Scientist: The starting design is a 68-residue minibinder against a PAS domain-containing protein from Nitrososphaerota.

The target sequence, possibly a single domain, is: MSKQNFPVSGIACDLQGTITEFGKGAEELFGYTKEELIGKGNVGMFHIEENLQTLVPLLLKTASEKGEWEDIVELVRKDGSHFKGRLNVKPLMKDGQQIGFMGKTEFVENV

The starting binder is: SKKLKRLQKKYEKKTIKLFNKGIIAEEERDDLLYAVGFLVSIGREIDEKVFKRILRFAQREYKKRLNQ

In silico complex, binder last:
């Protein structure tokens, strides 16, 4: 697994959620540049506070334990607007070890 | 911080008590423990309102898994 193409719409993070990759599609959808976020932002920042407290830890645990988590979730852009996206999260693996998570977000509708 | 670690231990103990009393299942216990640790790891404090929210959510997710 040493090298993989990073999805245009994807976001990668380490085990603590710190953003390590931020695709061009994610920049367009969320309204941030990768320069603002890589090494600085946390993937929790895109979730409404209730979900950060509940859904986010559970979806990460599920992705780690089951290999994947997917659902339609309410997300927040840089400008504060909300939208519903289909979020797919998988463990990010290197040399057989989980080093973080990879998420893909498909736009569904504005809220 | 010392406060966040104390809050983590407090709510881990409450979680374990709920499991030992049979109020929540093992999977719910593990989900709660993970969520408590996650919130502390990102610098969020946990109070009774937040803990009850996590508990309710874990119970709803557990019921969904039983129906699959």
């Amino acid at each position: 697994m040493s090298k993989q193409n990073f999805p245009v719409s994807g976001i990668a993070c380490d085990l603590q959620g710190t953003i390590t990759e931020f695709g061009k599609g994610a920049e367009e959808l969320f309204g941030y540049t990768k320069e603002e976020l890589i090494g600085k932002g946390n993937v929790g920042m895109f979730h409404i506070e209730e979900n950060l407290q509940t859904l986010v830890p559970l979806l990460l645990k599920t992705a780690s334990e089951k290999g994947e988590w997917e659902d339609i979730v309410e997300l927040v852009r840089k400008d504060g607007s909300h939208f519903k996206g289909r979020l797919n999260v998988k463990p990010l693996m290197k040399d057989g070890q989980q080093i973080g998570f990879m998420g893909k977000t498909e736009f569904v509708e504005n809220v | 911080s010392k406060k966040l670690k104390r809050l983590q231990k407090k709510y881990e103990k409450k979680t374990i008590k709920l499991f030992n009393k049979g109020i929540i299942a093992e999977e719910e216990r593990d989900d709660l423990l993970y969520a408590v640790g996650f919130l502390v790891s990102i610098g969020r404090e946990i109070d009774e309102k937040v803990f009850k929210r996590i508990l309710r959510f874990a119970q709803r997710e557990y019921k969904k898994r039983l129906n699959q």

How does it sit?

Colleague: The structures are computed rather than measured, and every verdict on binding is a prediction from the modeled interface. The binder lays its second and third helices against a helical stretch of the target. On helix 2, F38 rests on target L52, V56, P57 and L60, flanked by binder Y34, A35, L39 and I42. On helix 3, F57 covers target T54, L55 and L58, while R53 hydrogen-bonds to target Q53. Salt bridges join binder D31 to target K61 and binder R44 to target E49.

Scientist: Call the best design so far the template. What does F38→Y in helix 2 do to it?

Colleague: Predicted affinity decreases sharply, so F38 stays. Of the phenylalanine's target partners, tyrosine keeps only P57. The binder shifts, losing packing from its A35, I42 and V50, and new salt bridges to target K66 and D71 evidently fail to compensate. The added hydroxyl may be hard to accommodate on that nonpolar patch in this template.

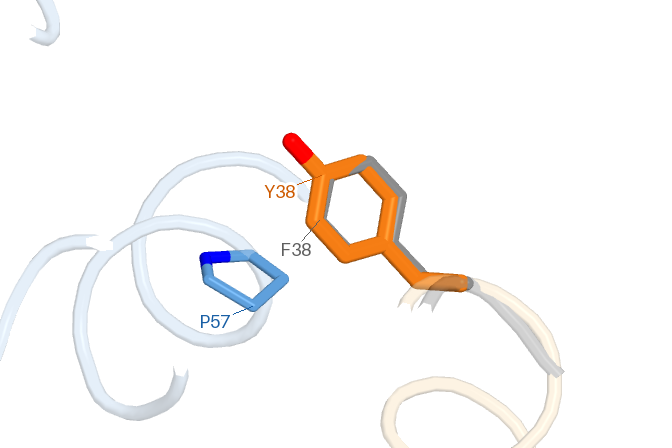
F38→Y near target P57, with the old binder laid onto the new pose, the old side chain gray, the new one orange and the target residue blue. The close-ups each come from a single predicted structure, whose polar contacts are dashed; the description keeps to bonds found in a majority of the models.

Scientist: What about R29→K, also in helix 2?

Colleague: Predicted affinity decreases, and the edit is dropped. Both side chains are positive and neither has a lasting contact with the target, so the contacts don't explain the loss.

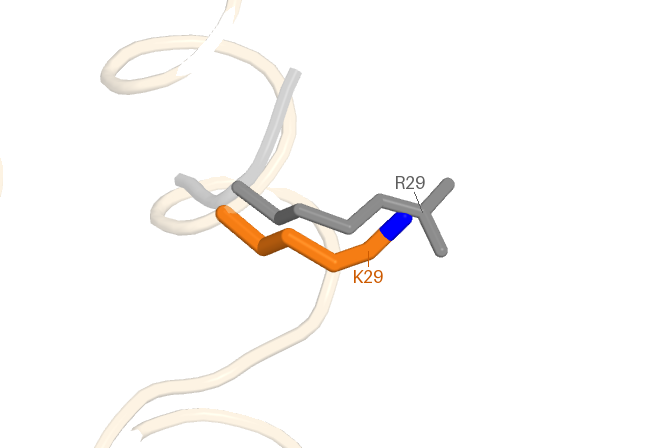
R29→K, with no target residue close enough to draw.

Scientist: How do D31→N in helix 2, R44→L in the loop and E61→M in helix 3 fare together?

Colleague: Predicted affinity holds about level, and the template stands. Asparagine still lies against target L58, but offers target K61 a hydrogen bond in place of a salt bridge. Leucine gives up the salt bridge to target E49 and settles on target L52, which binder F38 and I42 no longer touch. Methionine meets target L58 more fully than glutamate does. New packing may offset the lost charge pairs, but the effects cannot be separated.

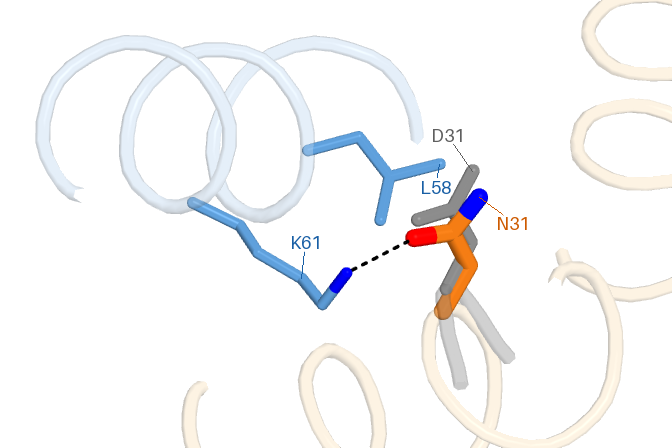
D31→N beside target L58 and K61.

Scientist: And R60→K in helix 3?

Colleague: Predicted affinity increases, so K60 enters the template. Neither arginine nor lysine makes a stable target contact here, and the charge is unchanged. The contacts offer no reason for the gain.

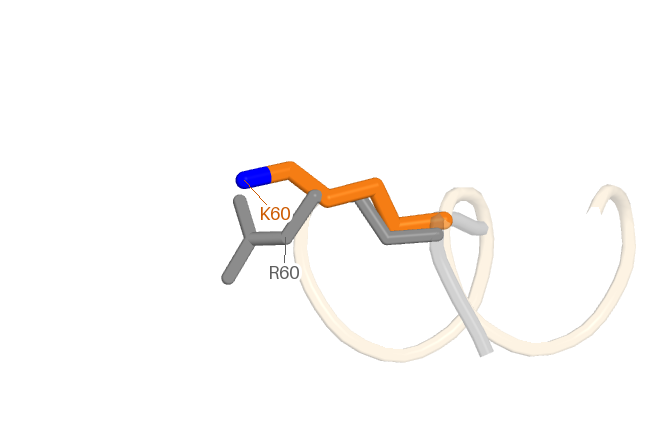
R60→K, with no target residue within drawing range.

Scientist: What comes of I42→L in helix 2?

Colleague: There is little change in predicted affinity, and I42 remains. Leucine keeps the contact with target L52 and also reaches target N42. These side chains share size and hydrophobicity, and this spot seems to accept either branching pattern.

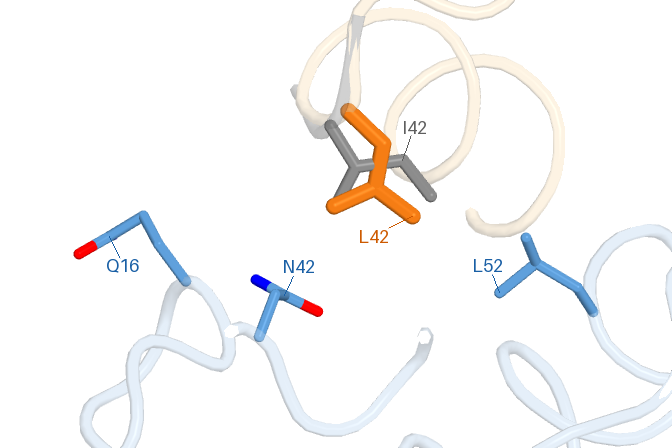
I42→L with target Q16, N42 and L52.

Scientist: How does F57→I in helix 3 turn out?

Colleague: It brings a large decrease in predicted affinity and is discarded. Phenylalanine spans target T54, L55 and L58, whereas with isoleucine the binder cannot be placed reliably. A smaller side chain that branches near the backbone probably cannot cover the surface a flat ring does, even though both are hydrophobic.

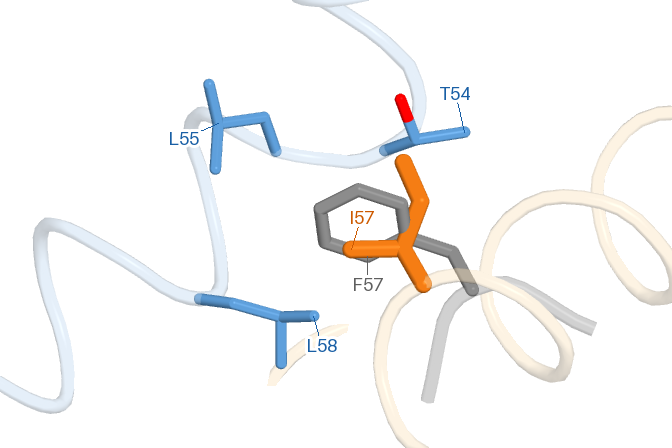
F57→I with target T54, L55 and L58.

Scientist: Suppose helix 2 takes D30→R, Y34→F and A35→V at once?

Colleague: Predicted affinity decreases steeply, and none is kept. In the template, binder D30 grazes target K61, Y34 lies on target P57 and K61, and A35 meets that same proline. The variant has no dependable placement. Arginine might repel the target's lysine, valine might crowd the proline, or the tyrosine hydroxyl might matter, but this trial cannot assign blame.

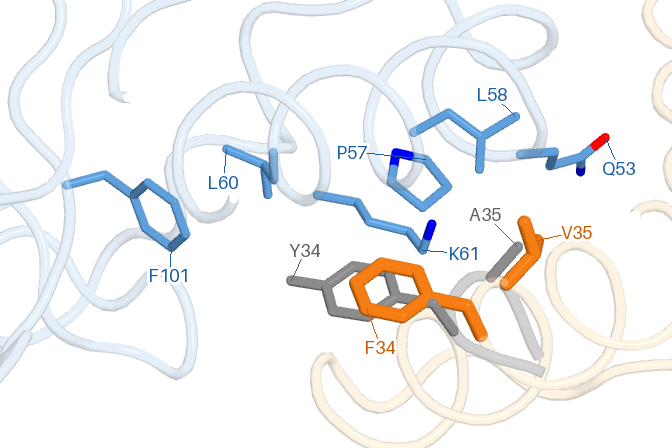
Y34→F and A35→V with target Q53, P57, L58, L60, K61 and F101.

Scientist: What does F38→Y do now that the template carries K60?

Colleague: Again predicted affinity decreases sharply, and F38 is retained. Tyrosine holds on to target P57 but leaves L52, V56 and L60. As the binder moves, its R44 loses the salt bridge to target E49, and its D31 approaches the like charge of target E65. Binder E27 pairs with target K66, apparently a poor exchange for the lost hydrophobic seat.

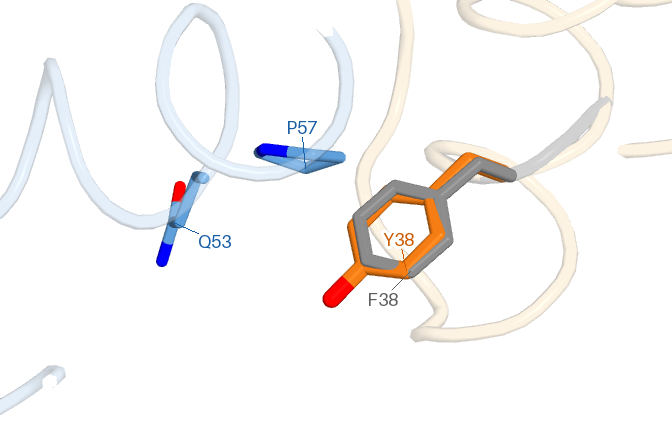
F38→Y near target Q53 and P57, with the old binder laid onto the new pose.

Scientist: What about D31→F in helix 2?

Colleague: This edit increases predicted affinity and joins the template. The salt bridge to target K61 disappears, but the ring lies across target P57 as well as L58, and binder E61 now settles against L58 too. Covering these nonpolar side chains seems worth more than the charge pair. That fits the earlier trial containing D31→N, which also loses the bridge with no evident net cost.

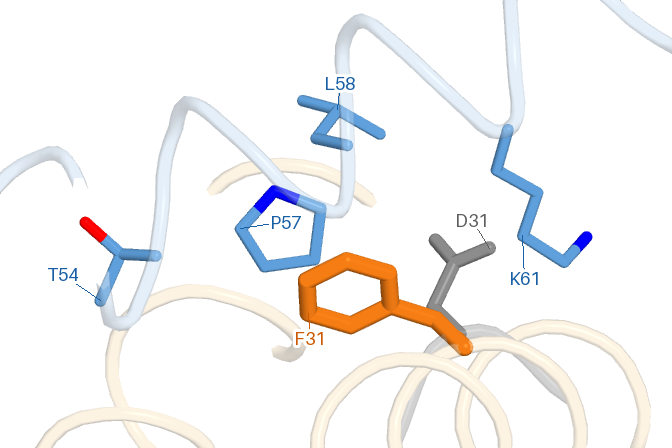
D31→F with target T54, P57, L58 and K61.

Scientist: And D47→N in the loop?

Colleague: Predicted affinity is essentially unchanged, so D47 stays. Neither residue engages the target consistently, which may be why removing the charge matters little.

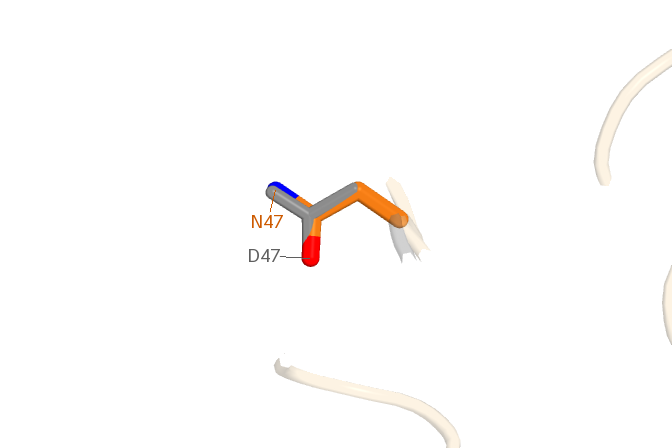
D47→N, with no target residue near enough to show.

Scientist: How does R53→K in helix 3 fare?

Colleague: Predicted affinity decreases, and the template keeps arginine. Lysine still hydrogen-bonds to target Q53 and leans on target T54, so the contacts alone don't account for it. Arginine's broad, flat guanidinium group may make those interactions with better geometry.

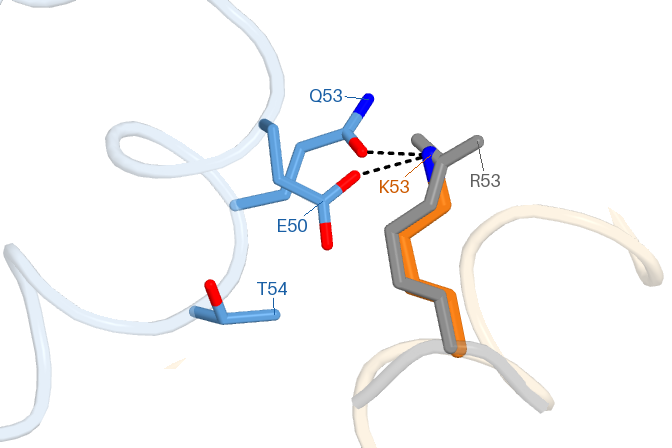
R53→K with target E50, Q53 and T54.

Scientist: And R53→H at the same position?

Colleague: That also decreases predicted affinity and is set aside. Histidine touches target Q53 and T54 without the hydrogen bond, and binder F57 loses target L55. Taken with lysine, this suggests that arginine's reach and shape both count.

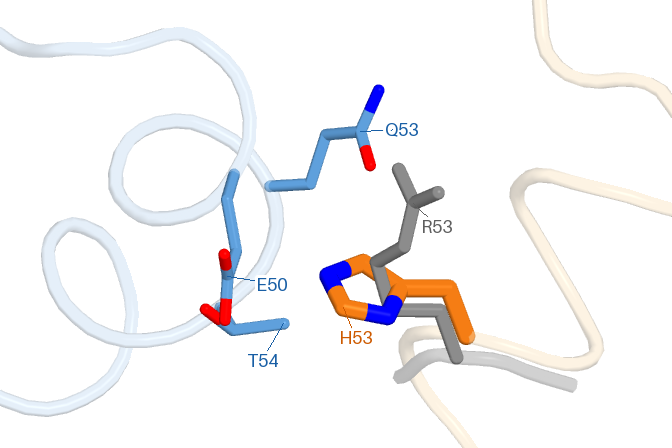
R53→H with target E50, Q53 and T54.

Scientist: What happens with F38→W?

Colleague: Predicted affinity stays about the same, leaving F38 in place. Tryptophan preserves the packing against target L52, V56, P57 and L60, extends to target G44 and hydrogen-bonds to the backbone of L52. The site appears to have room for a larger ring, although extra contacts need not bring a net gain.

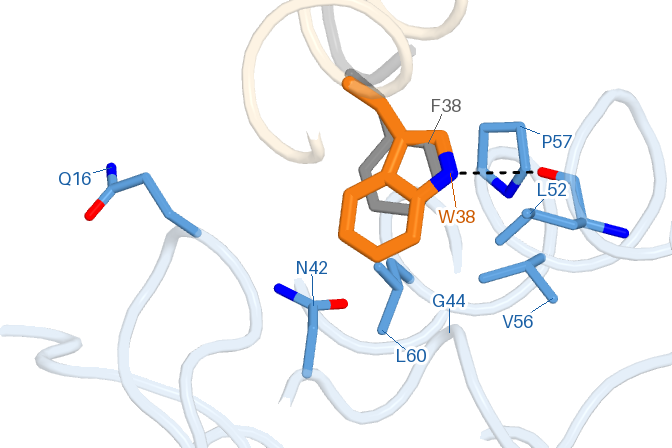
F38→W with target Q16, N42, G44, L52, V56, P57 and L60.

Scientist: What does D30→A in helix 2 do?

Colleague: It leaves predicted affinity roughly where it is and is not adopted. Aspartate and alanine each only brush target K61, so this negative charge probably contributes little.

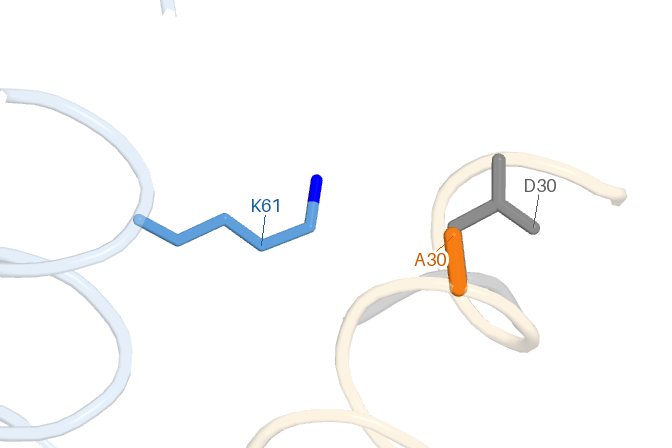
D30→A beside target K61.

Scientist: How about D30→Q and L39→T in helix 2, with F57→N in helix 3?

Colleague: Predicted affinity decreases greatly, and the template is unchanged. Binder L39 ordinarily rests on target Q53, and binder F57 on target T54, L55 and L58, while D30 is peripheral. With the edits, no trustworthy bound arrangement emerges. Losing the ring is a plausible cause, given F57→I, but the other edits may contribute.

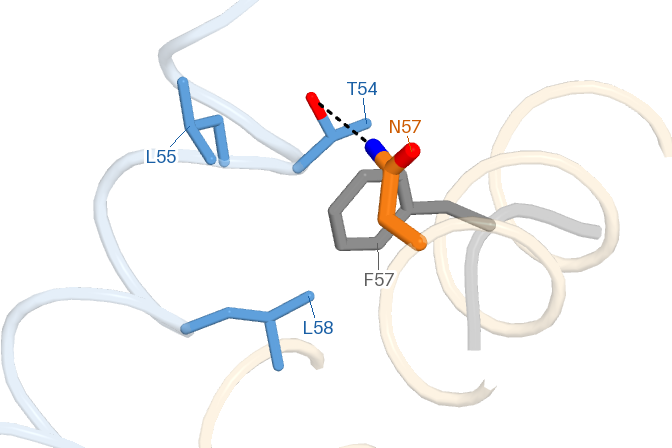
F57→N with target T54, L55 and L58.

Scientist: What about F38→Y together with A58→G and R65→Q in helix 3?

Colleague: Predicted affinity increases, and all three enter the template. Here tyrosine keeps the phenylalanine's seat on target L52, V56, P57 and L60 and adds a hydrogen bond to target N42. Binder positions 58 and 65 have no persistent target contact before or after. A polar partner may make the hydroxyl easier to accommodate, but tyrosine cannot take sole credit, since by itself it fares badly in earlier templates. Either companion edit, or the F31 now present, might help it stay seated.

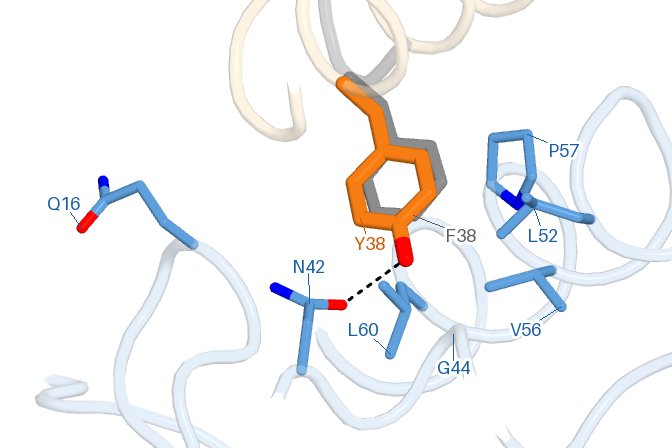
F38→Y with target Q16, N42, G44, L52, V56, P57 and L60.

Scientist: And I54→Q in helix 3?

Colleague: Predicted affinity hardly moves, so I54 stays. Isoleucine skims target Q53 and T54, whereas glutamine hydrogen-bonds to the backbone of Q53. The new bond may only repay the cost of taking those polar groups out of water.

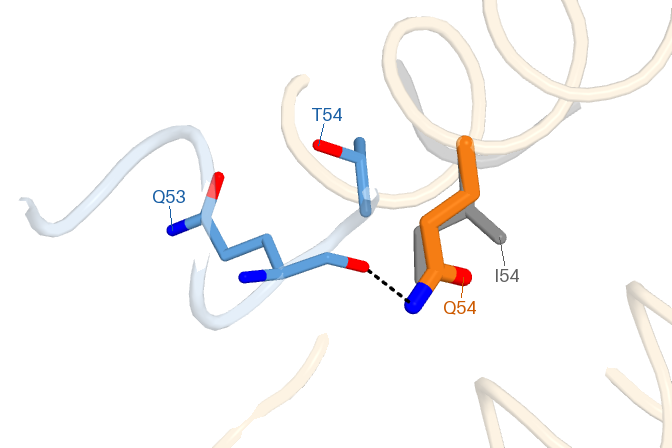
I54→Q with target Q53 and T54.

Scientist: Which design comes out best overall?

Colleague: The one carrying D31→F, F38→Y, A58→G, R60→K and R65→Q. Its predicted affinity is far above that of the starting design, and its interface is modeled with confidence.

Its sequence is: SKKLKRLQKKYEKKTIKLFNKGIIAEEERDFLLYAVGYLVSIGREIDEKVFKRILRFGQKEYKKQLNQ

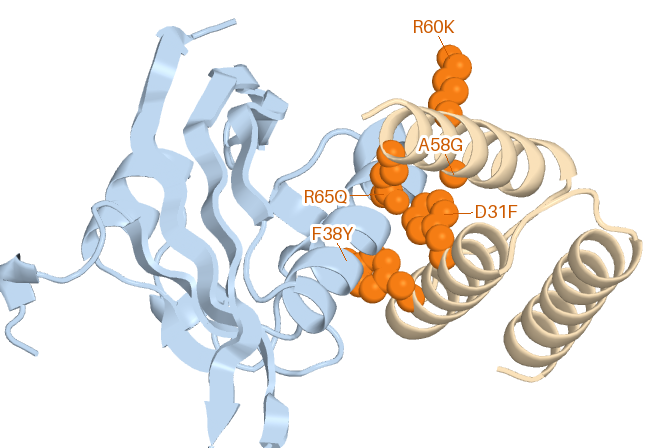
The whole final complex, with the target pale blue, the binder pale orange and side chains that differ from the start as orange spheres.

Scientist: So what does this target want from a binder?

Colleague: The predictions favor aromatic rings over the target's largely nonpolar helical surface from L52 to L60. Phenylalanine at binder position 57 covers target T54, L55 and L58, and another at 31 covers target P57 and L58 in preference to a salt bridge. Binder position 38 suits a ring seated on target L52, V56, P57 and L60. Phenylalanine and tryptophan do about equally well there, while tyrosine is favored only in the combination where it stays seated and reaches target N42.

Around that core, binder position 53 does better with arginine than with lysine or histidine against target Q53 and T54. The best design also keeps binder Y34 and A35 on target P57, binder L39 and I42 on target L52, and binder R44 paired with target E49, though their separate contributions are unresolved.

The predictions argue against replacing binder F57 with a smaller side chain, combining D30→R, Y34→F and A35→V, or unseating the ring at 38. They also give little reason to add a hydrogen bond for its own sake, and favor keeping the hydrophobic surface covered first.